The target is a DNA replication complex GINS family protein from a Candidatus Aenigmatarchaeota archaeon, and this sequence may be just one domain of it.

Target: MLTFEMIRKFAHEEKTSSKLVELPKDFFKEVKDYLERKSQVERSKEDLWELESARMVLNDLLEMREKKILIAAFYYVKSGVKPENLIGAEKEFFKKVVESIKELREKRKEEMSDEKKNLTTVAFLESLPAFVGTDMKTYGPFNKGDIATLPEDVAELLLKKGVVRVVNG

The binder is a 67-residue minibinder that initially has no reliable modelled position on the target.

Starting design: SDDDDDDEEEEFNDWMLRMLKERFGVSERILKKLRRNPKALKSLFQVLMGKTEEELRAMFREDKRRQ

This is the structural model for those sequences.
């Protein structure tokens, strides 16, 4: 059963550690139960002060963990080191942050690169459905006889399949 | 369970890359780019094989079963 003193202890441990501290697996359920128990009608002034103090300490605890998850996601992208002690929704949040960092890095590469050097103009010899290129852009669908400018990597693959030909000019 | 799904997906991706190398003679430069871009790999492989994702996964499972 979660108590105010335990909440303060967890927050203190989180504050004094550079890494995510281990919390009980059911921590968020225990927090819900604690808040429900403390929000009963006809509470003393001391009980109301405890409830407000617990909300502030919990907010501080969760904010500290959010910052650590952001940092952990950065180092995961940089060096492949997985964080420990993620609980509940924190696991999915971590995955989303990692994806967001990777997307930003790809977009910045595109903005700094000369894309014109890596394009090939082809004519389609047969129809093809839409597909995603190596640049993560969608191409097509195409019909027989269509002309398109494609990334060199994509054009090479389609040439090997024999579904396009290079167009001069 | 997320780890299990990732493992099978990685195996499927590796199978597609091997097929591109062996059947289509795709260069290591391009295979390296496709390895980093699983959505592009899957999409392009479907077009190259002329098959749906479901058909390709069935081929992968059959190939895996016979090994």
């Amino acid at each position: 059963m979660l108590t105010f003193e335990m909440i303060r202890k967890f927050a203190h441990e989180e504050k004094t550690s550079s890494k995510l501290v281990e919390l009980p697996k059911d921590f968020f359920k225990e927090v819900k139960d604690y808040l429900e128990r403390k929000s009963q009608v006809e509470r003393s002034k001391e009980d109301l002060w405890e409830l407000e103090s617990a909300r502030m300490v919990l907010n501080d605890l969760l904010e500290m963990r959010e910052k650590k998850i952001l940092i952990a996601a950065f180092y995961y992208v940089k060096s492949g080191v997985k964080p420990e002690n993620l609980i509940g929704a924190e696991k999915e949040f971590f995955k989303k942050v990692v994806e967001s960092i990777k997307e930003l890095r790809e977009k910045r590469k595109e903005e700094m690169s000369d894309e014109k050097k890596n394009l090939t103009t082809v004519a389609f010899l047969e129809s093809l459905p839409a597909f995603v290129g190596t640049d993560m852009k969608t191409y097509g669908p195409f019909n027989k006889g269509d002309i398109a400018t494609l990334p060199e990597d994509v054009a090479e693959l389609l040439l090997k399949k024999g579904v396009v030909r290079v167009v001069n000019g | 369970s997320d780890d299990d799904d990732d493992d099978e997906e990685e195996e499927f991706n590796d199978w597609m890359l091997r097929m591109l190398k062996e059947r289509f003679g795709v260069s290591e430069r391009i295979l390296k780019k496709l390895r980093r871009n699983p959505k592009a790999l899957k999409s392009l492989f479907q077009v190259l094989m002329g098959k749906t994702e479901e058909e390709l996964r069935a081929m992968f499972r059959e190939d895996k079963r016979r090994q």

The site spans target helices, loops and a strand, mixing charged side chains with nonpolar ones such as F131, M136 and L157. Every structure and binding effect described here is computed, not measured. Each mutant is made from, and compared with, the best design so far.

## Mutant 1

Binder residues A40 and L44, in helix 3, have no dependable contacts yet. Would A40->G with L44->P likely compromise the binder's hold on the target?

Yes, the predicted hold loosens, and both mutations are dropped. The binder still finds no clear position. Glycine and proline both tend to destabilize helices, which may be the cause.

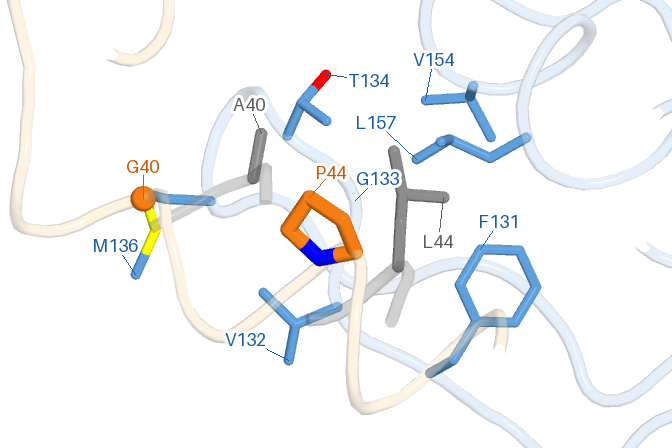
A40->G and L44->P near target F131, V132 and M136, with old side chains gray, new ones orange and target residues blue. Dashes in these pictures mark polar contacts in a single prediction; the description keeps to bonds found in a majority of the models.

## Mutant 2

Binder V47, also in helix 3, likewise has no established partner. Is V47->I predicted to make this a weaker binder?

No, a stronger one, and the mutation is kept. The binder now settles into place, with I47 against target L128, P129 and F131. The extra carbon probably helps it reach this nonpolar patch.

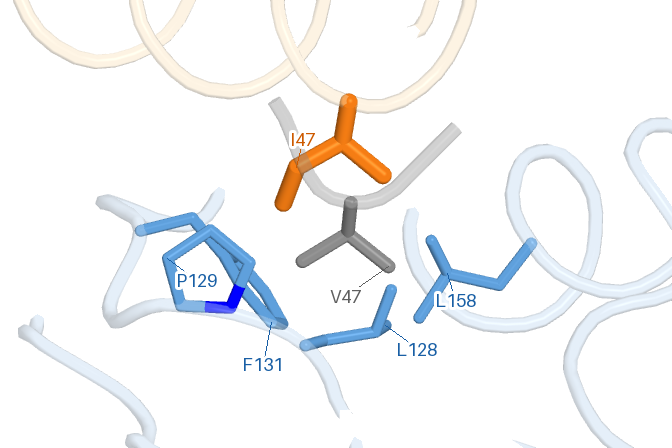
V47->I beside target L128, P129 and F131.

## Mutant 3

In binder helix 1, D2 grazes target K91, and the backbone of F24 hydrogen-bonds to target K160. What do D2->S and F24->L do to predicted binding?

They strengthen it, and both are carried forward. S2 still only grazes K91, L24 just brushes K160, and binder K33 gains contact with target T134. These modest changes do not clearly explain the gain.

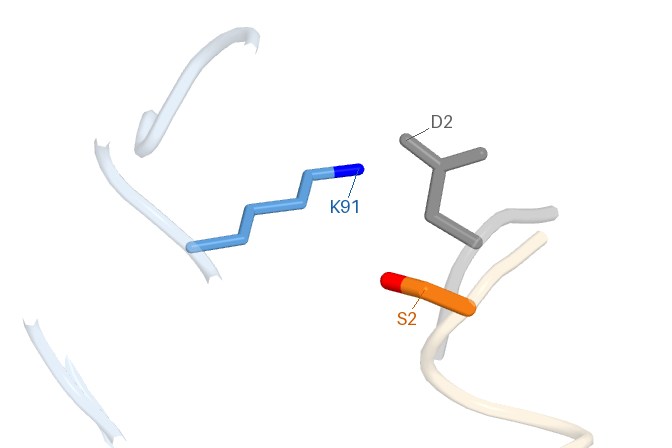
D2->S near target K91, with the old binder laid onto the new pose.

## Mutant 4

Binder D6 forms a salt bridge with target K95, while binder A40 rests on target V132. Would D6->N with A40->E likely compromise the hold?

Yes, severely in the model, so neither is kept. The binder loses its defined position. Removing the salt bridge or crowding a charged glutamate against the target's strand could each be responsible.

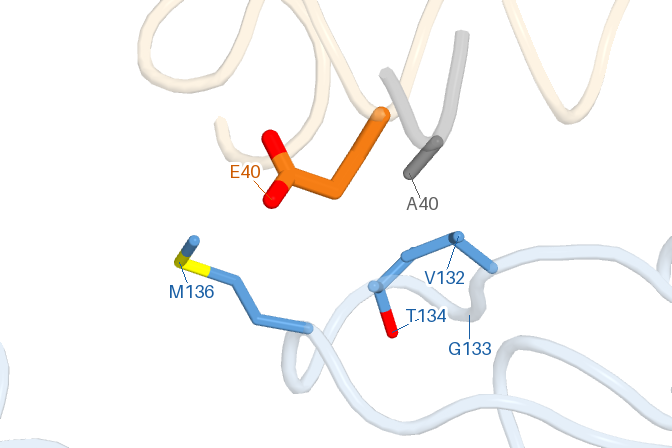
A40->E near target V132, G133, T134 and M136.

## Mutant 5

Binder R29 lightly touches target D153 and E156, N37 lies against target M136, and L44 against target F131. Are R29->T, N37->T and L44->W together predicted to make a weaker binder?

Yes, much weaker, and all are discarded. No reliable placement remains. Tryptophan may be too bulky beside F131, though either threonine could share the blame.

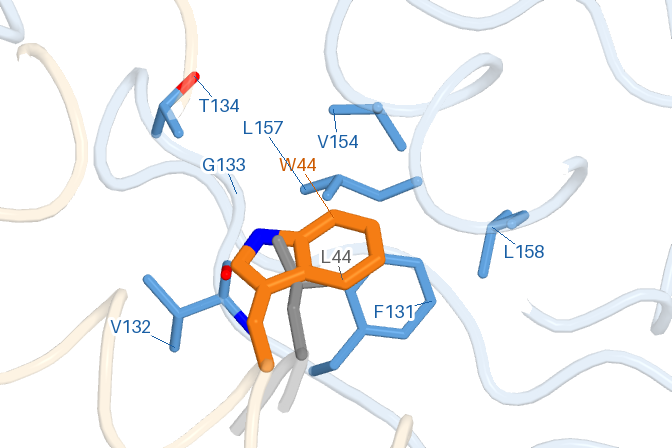
L44->W among target F131, V154, L157 and L158.

## Mutant 6

Binder A40 and L44 sit against target V132 and F131, respectively. What do A40->W and L44->D do to predicted binding?

They weaken it sharply and are set aside. The model can no longer place the binder with confidence. A large ring may not fit at 40, and aspartate at 44 would press a charge against nonpolar surface.

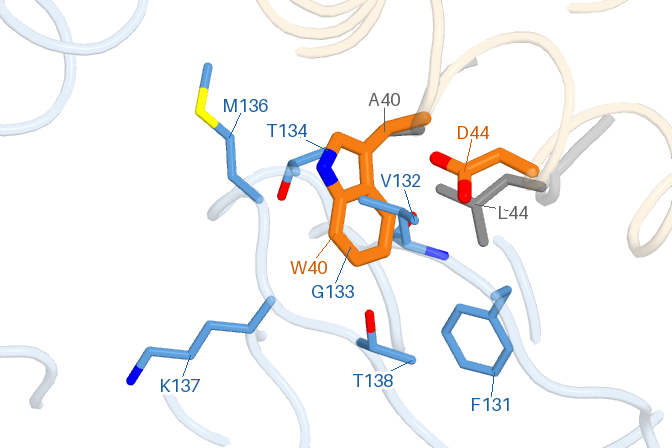
A40->W and L44->D near target F131, V132 and M136, with the mutant laid onto the earlier design's pose.

## Mutant 7

Binder D6 pairs with target K95, loop residue N37 contacts target M136, and K42 in helix 3 has no consistent partner. Would D6->I, N37->L and K42->R likely compromise the hold?

Unlikely; the predicted hold tightens, and all three stay. I6 nestles against target Y76, K82, P83 and F94, and L37 spreads across target E103, E106, T134 and M136. R42 forms a salt bridge with target E99, despite lying near the positive K95. Binder S2 also gains hydrogen bonds to the target backbone at P83 and N85, while binder L34, A40 and S43 lose packing. Added nonpolar burial plausibly helps, but no single mutation can take the credit.

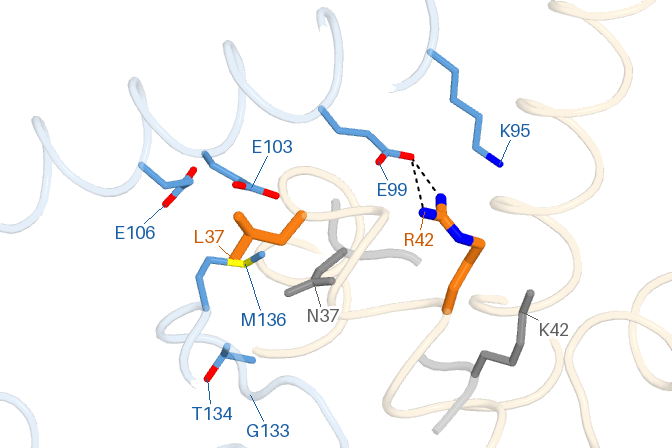
N37->L and K42->R with target K95, E99, E103, E106, T134 and M136.

## Mutant 8

Binder V26, in the loop after helix 1, leans on target L157. Is V26->A predicted to make a weaker binder?

No, binding is about unchanged, and valine stays for now. A26 only skims L157 and K160, but binder L24 and L44 gain packing on target K160 and V154, perhaps making up the loss.

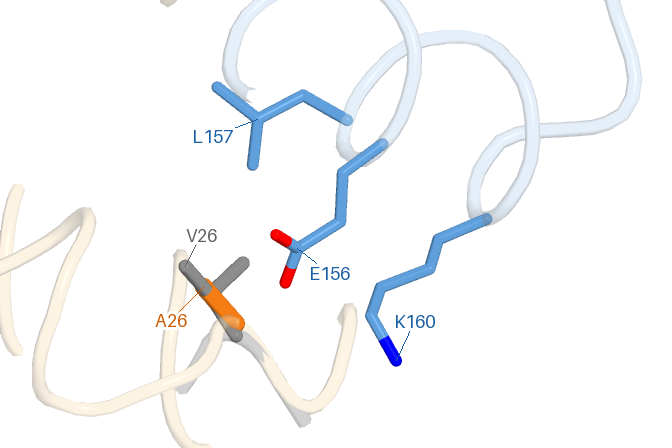
V26->A near target E156, L157 and K160.

## Mutant 9

Binder L37 covers target E103, E106, T134 and M136. What does L37->D do to predicted binding?

It weakens binding greatly, so leucine remains. D37 makes only glancing contact with target G133, T134 and M136, and distant binder S2 loses its grip on the target's loop. Aspartate probably fails both by offering less nonpolar surface and by bringing negative charge toward the glutamates.

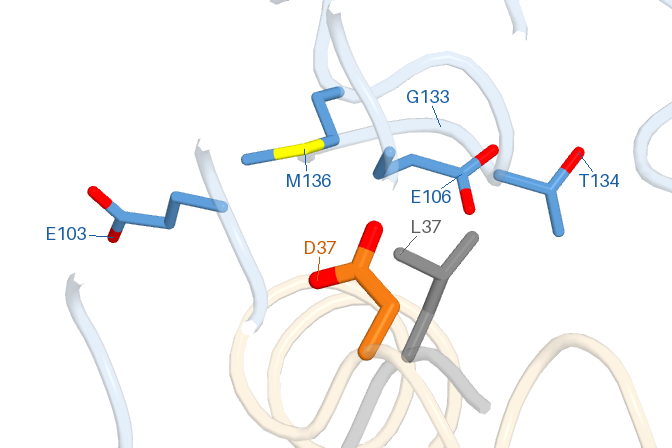
L37->D near target E103, E106, T134 and M136.

## Mutant 10

Binder I30, in helix 2, lies against target D153, E156 and L157. Would I30->A likely compromise the hold?

Yes, the predicted hold weakens, and the mutation is rejected. A30 hardly reaches those residues, and binder R29 loses its salt bridge to E156. Binder S27 gains hydrogen bonds to E156, but these apparently cannot offset the lost packing.

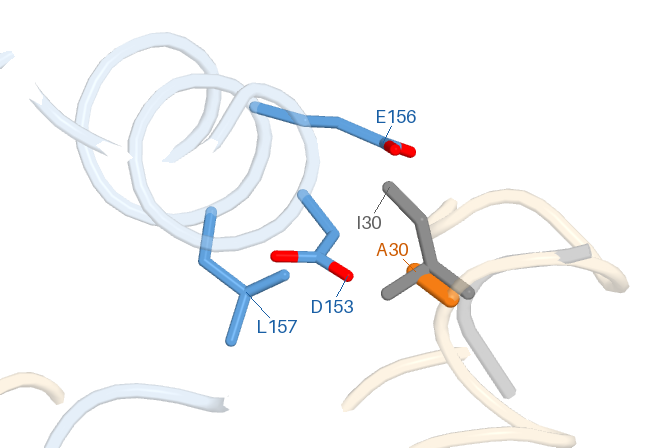
I30->A facing target D153, E156 and L157.

## Mutant 11

Binder V26 and I30 both contact target L157, with I30 also reaching D153 and E156. Is V26->A with I30->V predicted to make a weaker binder?

No, a stronger one, and both are adopted. V30 keeps its packing on D153 and L157, while A26 makes only light contact. Binder S27 hydrogen-bonds to E156 and L24 settles on target K160, though binder K33 loses a salt bridge to D153. Since V26->A alone changed little, valine at 30 probably matters, alone or through the pairing. It may let the loop approach while preserving packing that alanine loses.

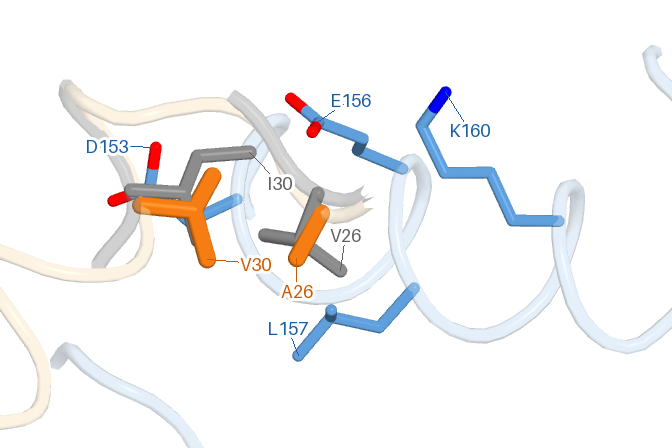
V26->A and I30->V against target D153, E156, L157 and K160.

## Mutant 12

Binder S2 hydrogen-bonds to the target backbone at P83, N85 and L86, and binder L24 rests on target K160 and K161. What do S2->D and L24->F do to predicted binding?

They weaken it considerably, and neither is retained. D2 gains a salt bridge with target K91 but loses the P83 bond, while F24 keeps K161 but loses its packing on K160. Binder S27 also loses its bonds to target E156. The result agrees with mutant 3 in favoring the serine and leucine pair, without separating their roles.

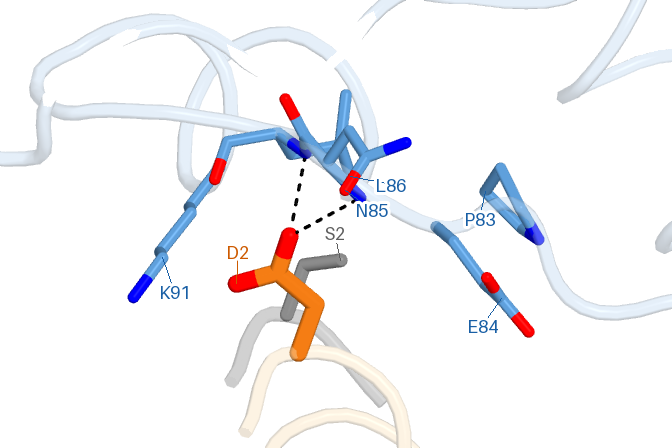
S2->D beside target P83, N85, L86 and K91.

## Mutant 13

Binder D7 forms a salt bridge with target K82, and L24 contacts target K160 and K161. Would D7->E with L24->V likely compromise the hold?

Unlikely; the predicted hold stays about the same, and the pair is not adopted. E7 merely brushes K82, and V24 only skims L157, K160 and K161. The thinner contacts do not explain why so little changes.

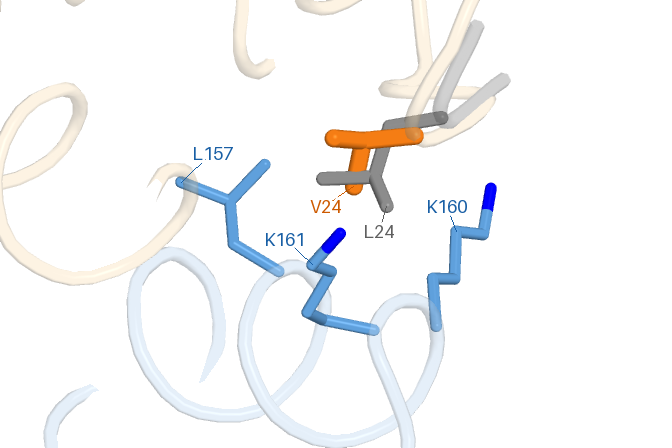
L24->V near target L157, K160 and K161.

## Mutant 14

Binder K39, in helix 3, lies on target M136, and E53, in helix 4, grazes target K95. Is K39->R with E53->Q predicted to make a weaker binder?

No, a stronger one, and both go forward. R39 keeps the M136 contact and adds a salt bridge to target E103, and binder K33 gains one to target E106. Q53 has no steady partner. Better charge pairing is a plausible reason, though neither mutation is tried alone.

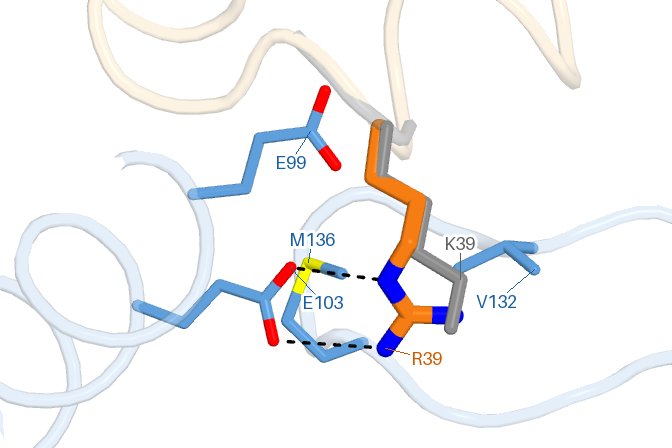
K39->R with target E99, E103 and M136.

## Mutant 15

Binder S27 hydrogen-bonds to target E156, and A40 lightly touches target V132, G133, T134 and M136. What do S27->T and A40->R do to predicted binding?

They weaken it markedly and are dropped. T27 keeps the hydrogen bonds, and R40 contacts V132 and pairs with target E103. Elsewhere, binder L24 leaves target L157, R29 loses its bridge to target D153, and K33 switches from target E106 to D153. The substitutions may shift the binder at a cost that the new contacts cannot repay.

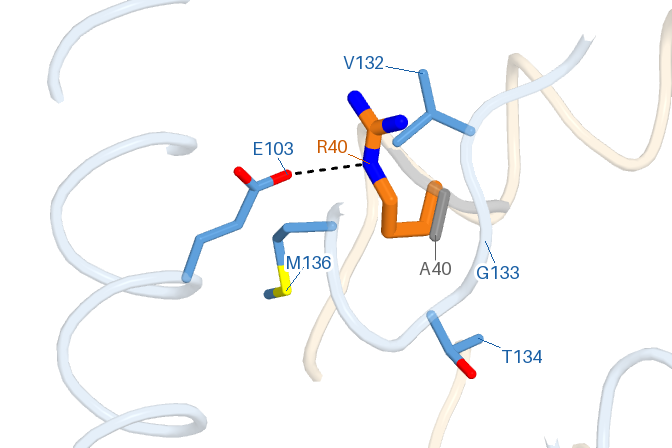
A40->R near target E103, V132 and M136.

## Mutant 16

Binder E10, in helix 1, hydrogen-bonds to target Y76 and forms a salt bridge with target K82. Would E10->D likely compromise the hold?

Unlikely; the predicted hold is roughly unchanged, and glutamate stays. The shorter D10 keeps the Y76 bond but loses the salt bridge, which therefore seems dispensable, perhaps because binder D7 also pairs with K82.

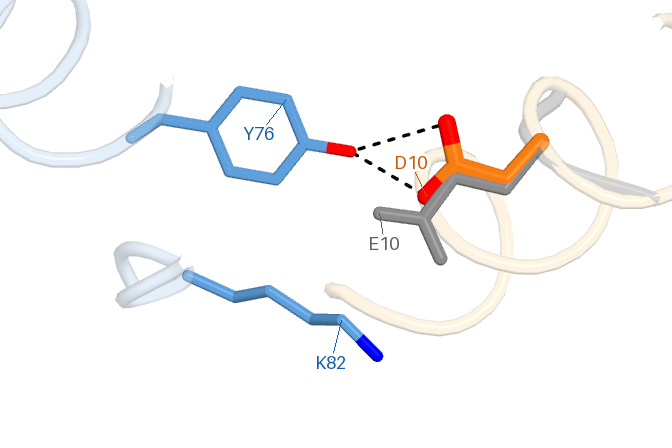
E10->D beside target Y76 and K82.

## What the target wants

The best design overall is mutant 14, with a confidently modelled interface and far stronger predicted binding than the start. It carries D2->S, D6->I, F24->L, V26->A, I30->V, N37->L, K39->R, K42->R, V47->I and E53->Q.

Final design: SSDDDIDEEEEFNDWMLRMLKERLGASERVLKKLRRLPRALRSLFQILMGKTQEELRAMFREDKRRQ

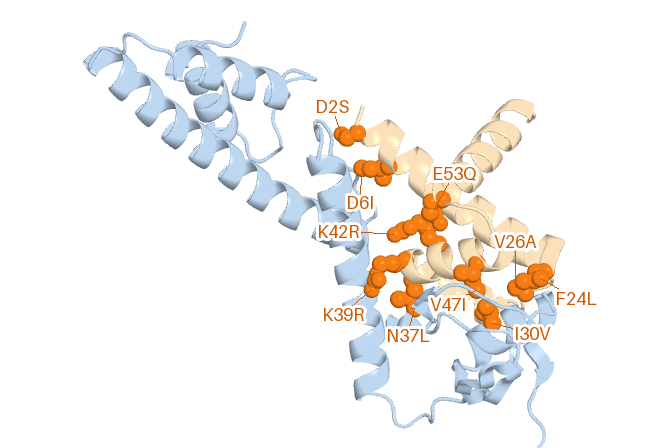
The final complex, with the target pale blue, the binder pale orange and side chains that differ from the start as orange spheres.

The predictions favor medium-sized nonpolar side chains at the binder's anchors. The clearest evidence is for I47 on target P129 and F131, L37 on target T134 and M136, and a branched residue at 30 against target L157. Binder I6 near target Y76 and F94, L24 along target K160 and K161, and L44 on target F131 fit the same pattern, though none is tested alone.

Around these anchors, the favored design matches charges. Binder R29, K33, R36, R39 and R42 meet the target's acidic residues, while acids in helix 1 meet target K82, K91 and K95. Binder S2 and S27 hydrogen-bond to the target's loop and to E156, respectively.

The predictions argue against aspartate at binder position 37 and alanine at 30. They also suggest keeping A40 and L44, since every mutant replacing either fares worse, although always with other mutations present. An added salt bridge does not by itself guarantee better predicted binding.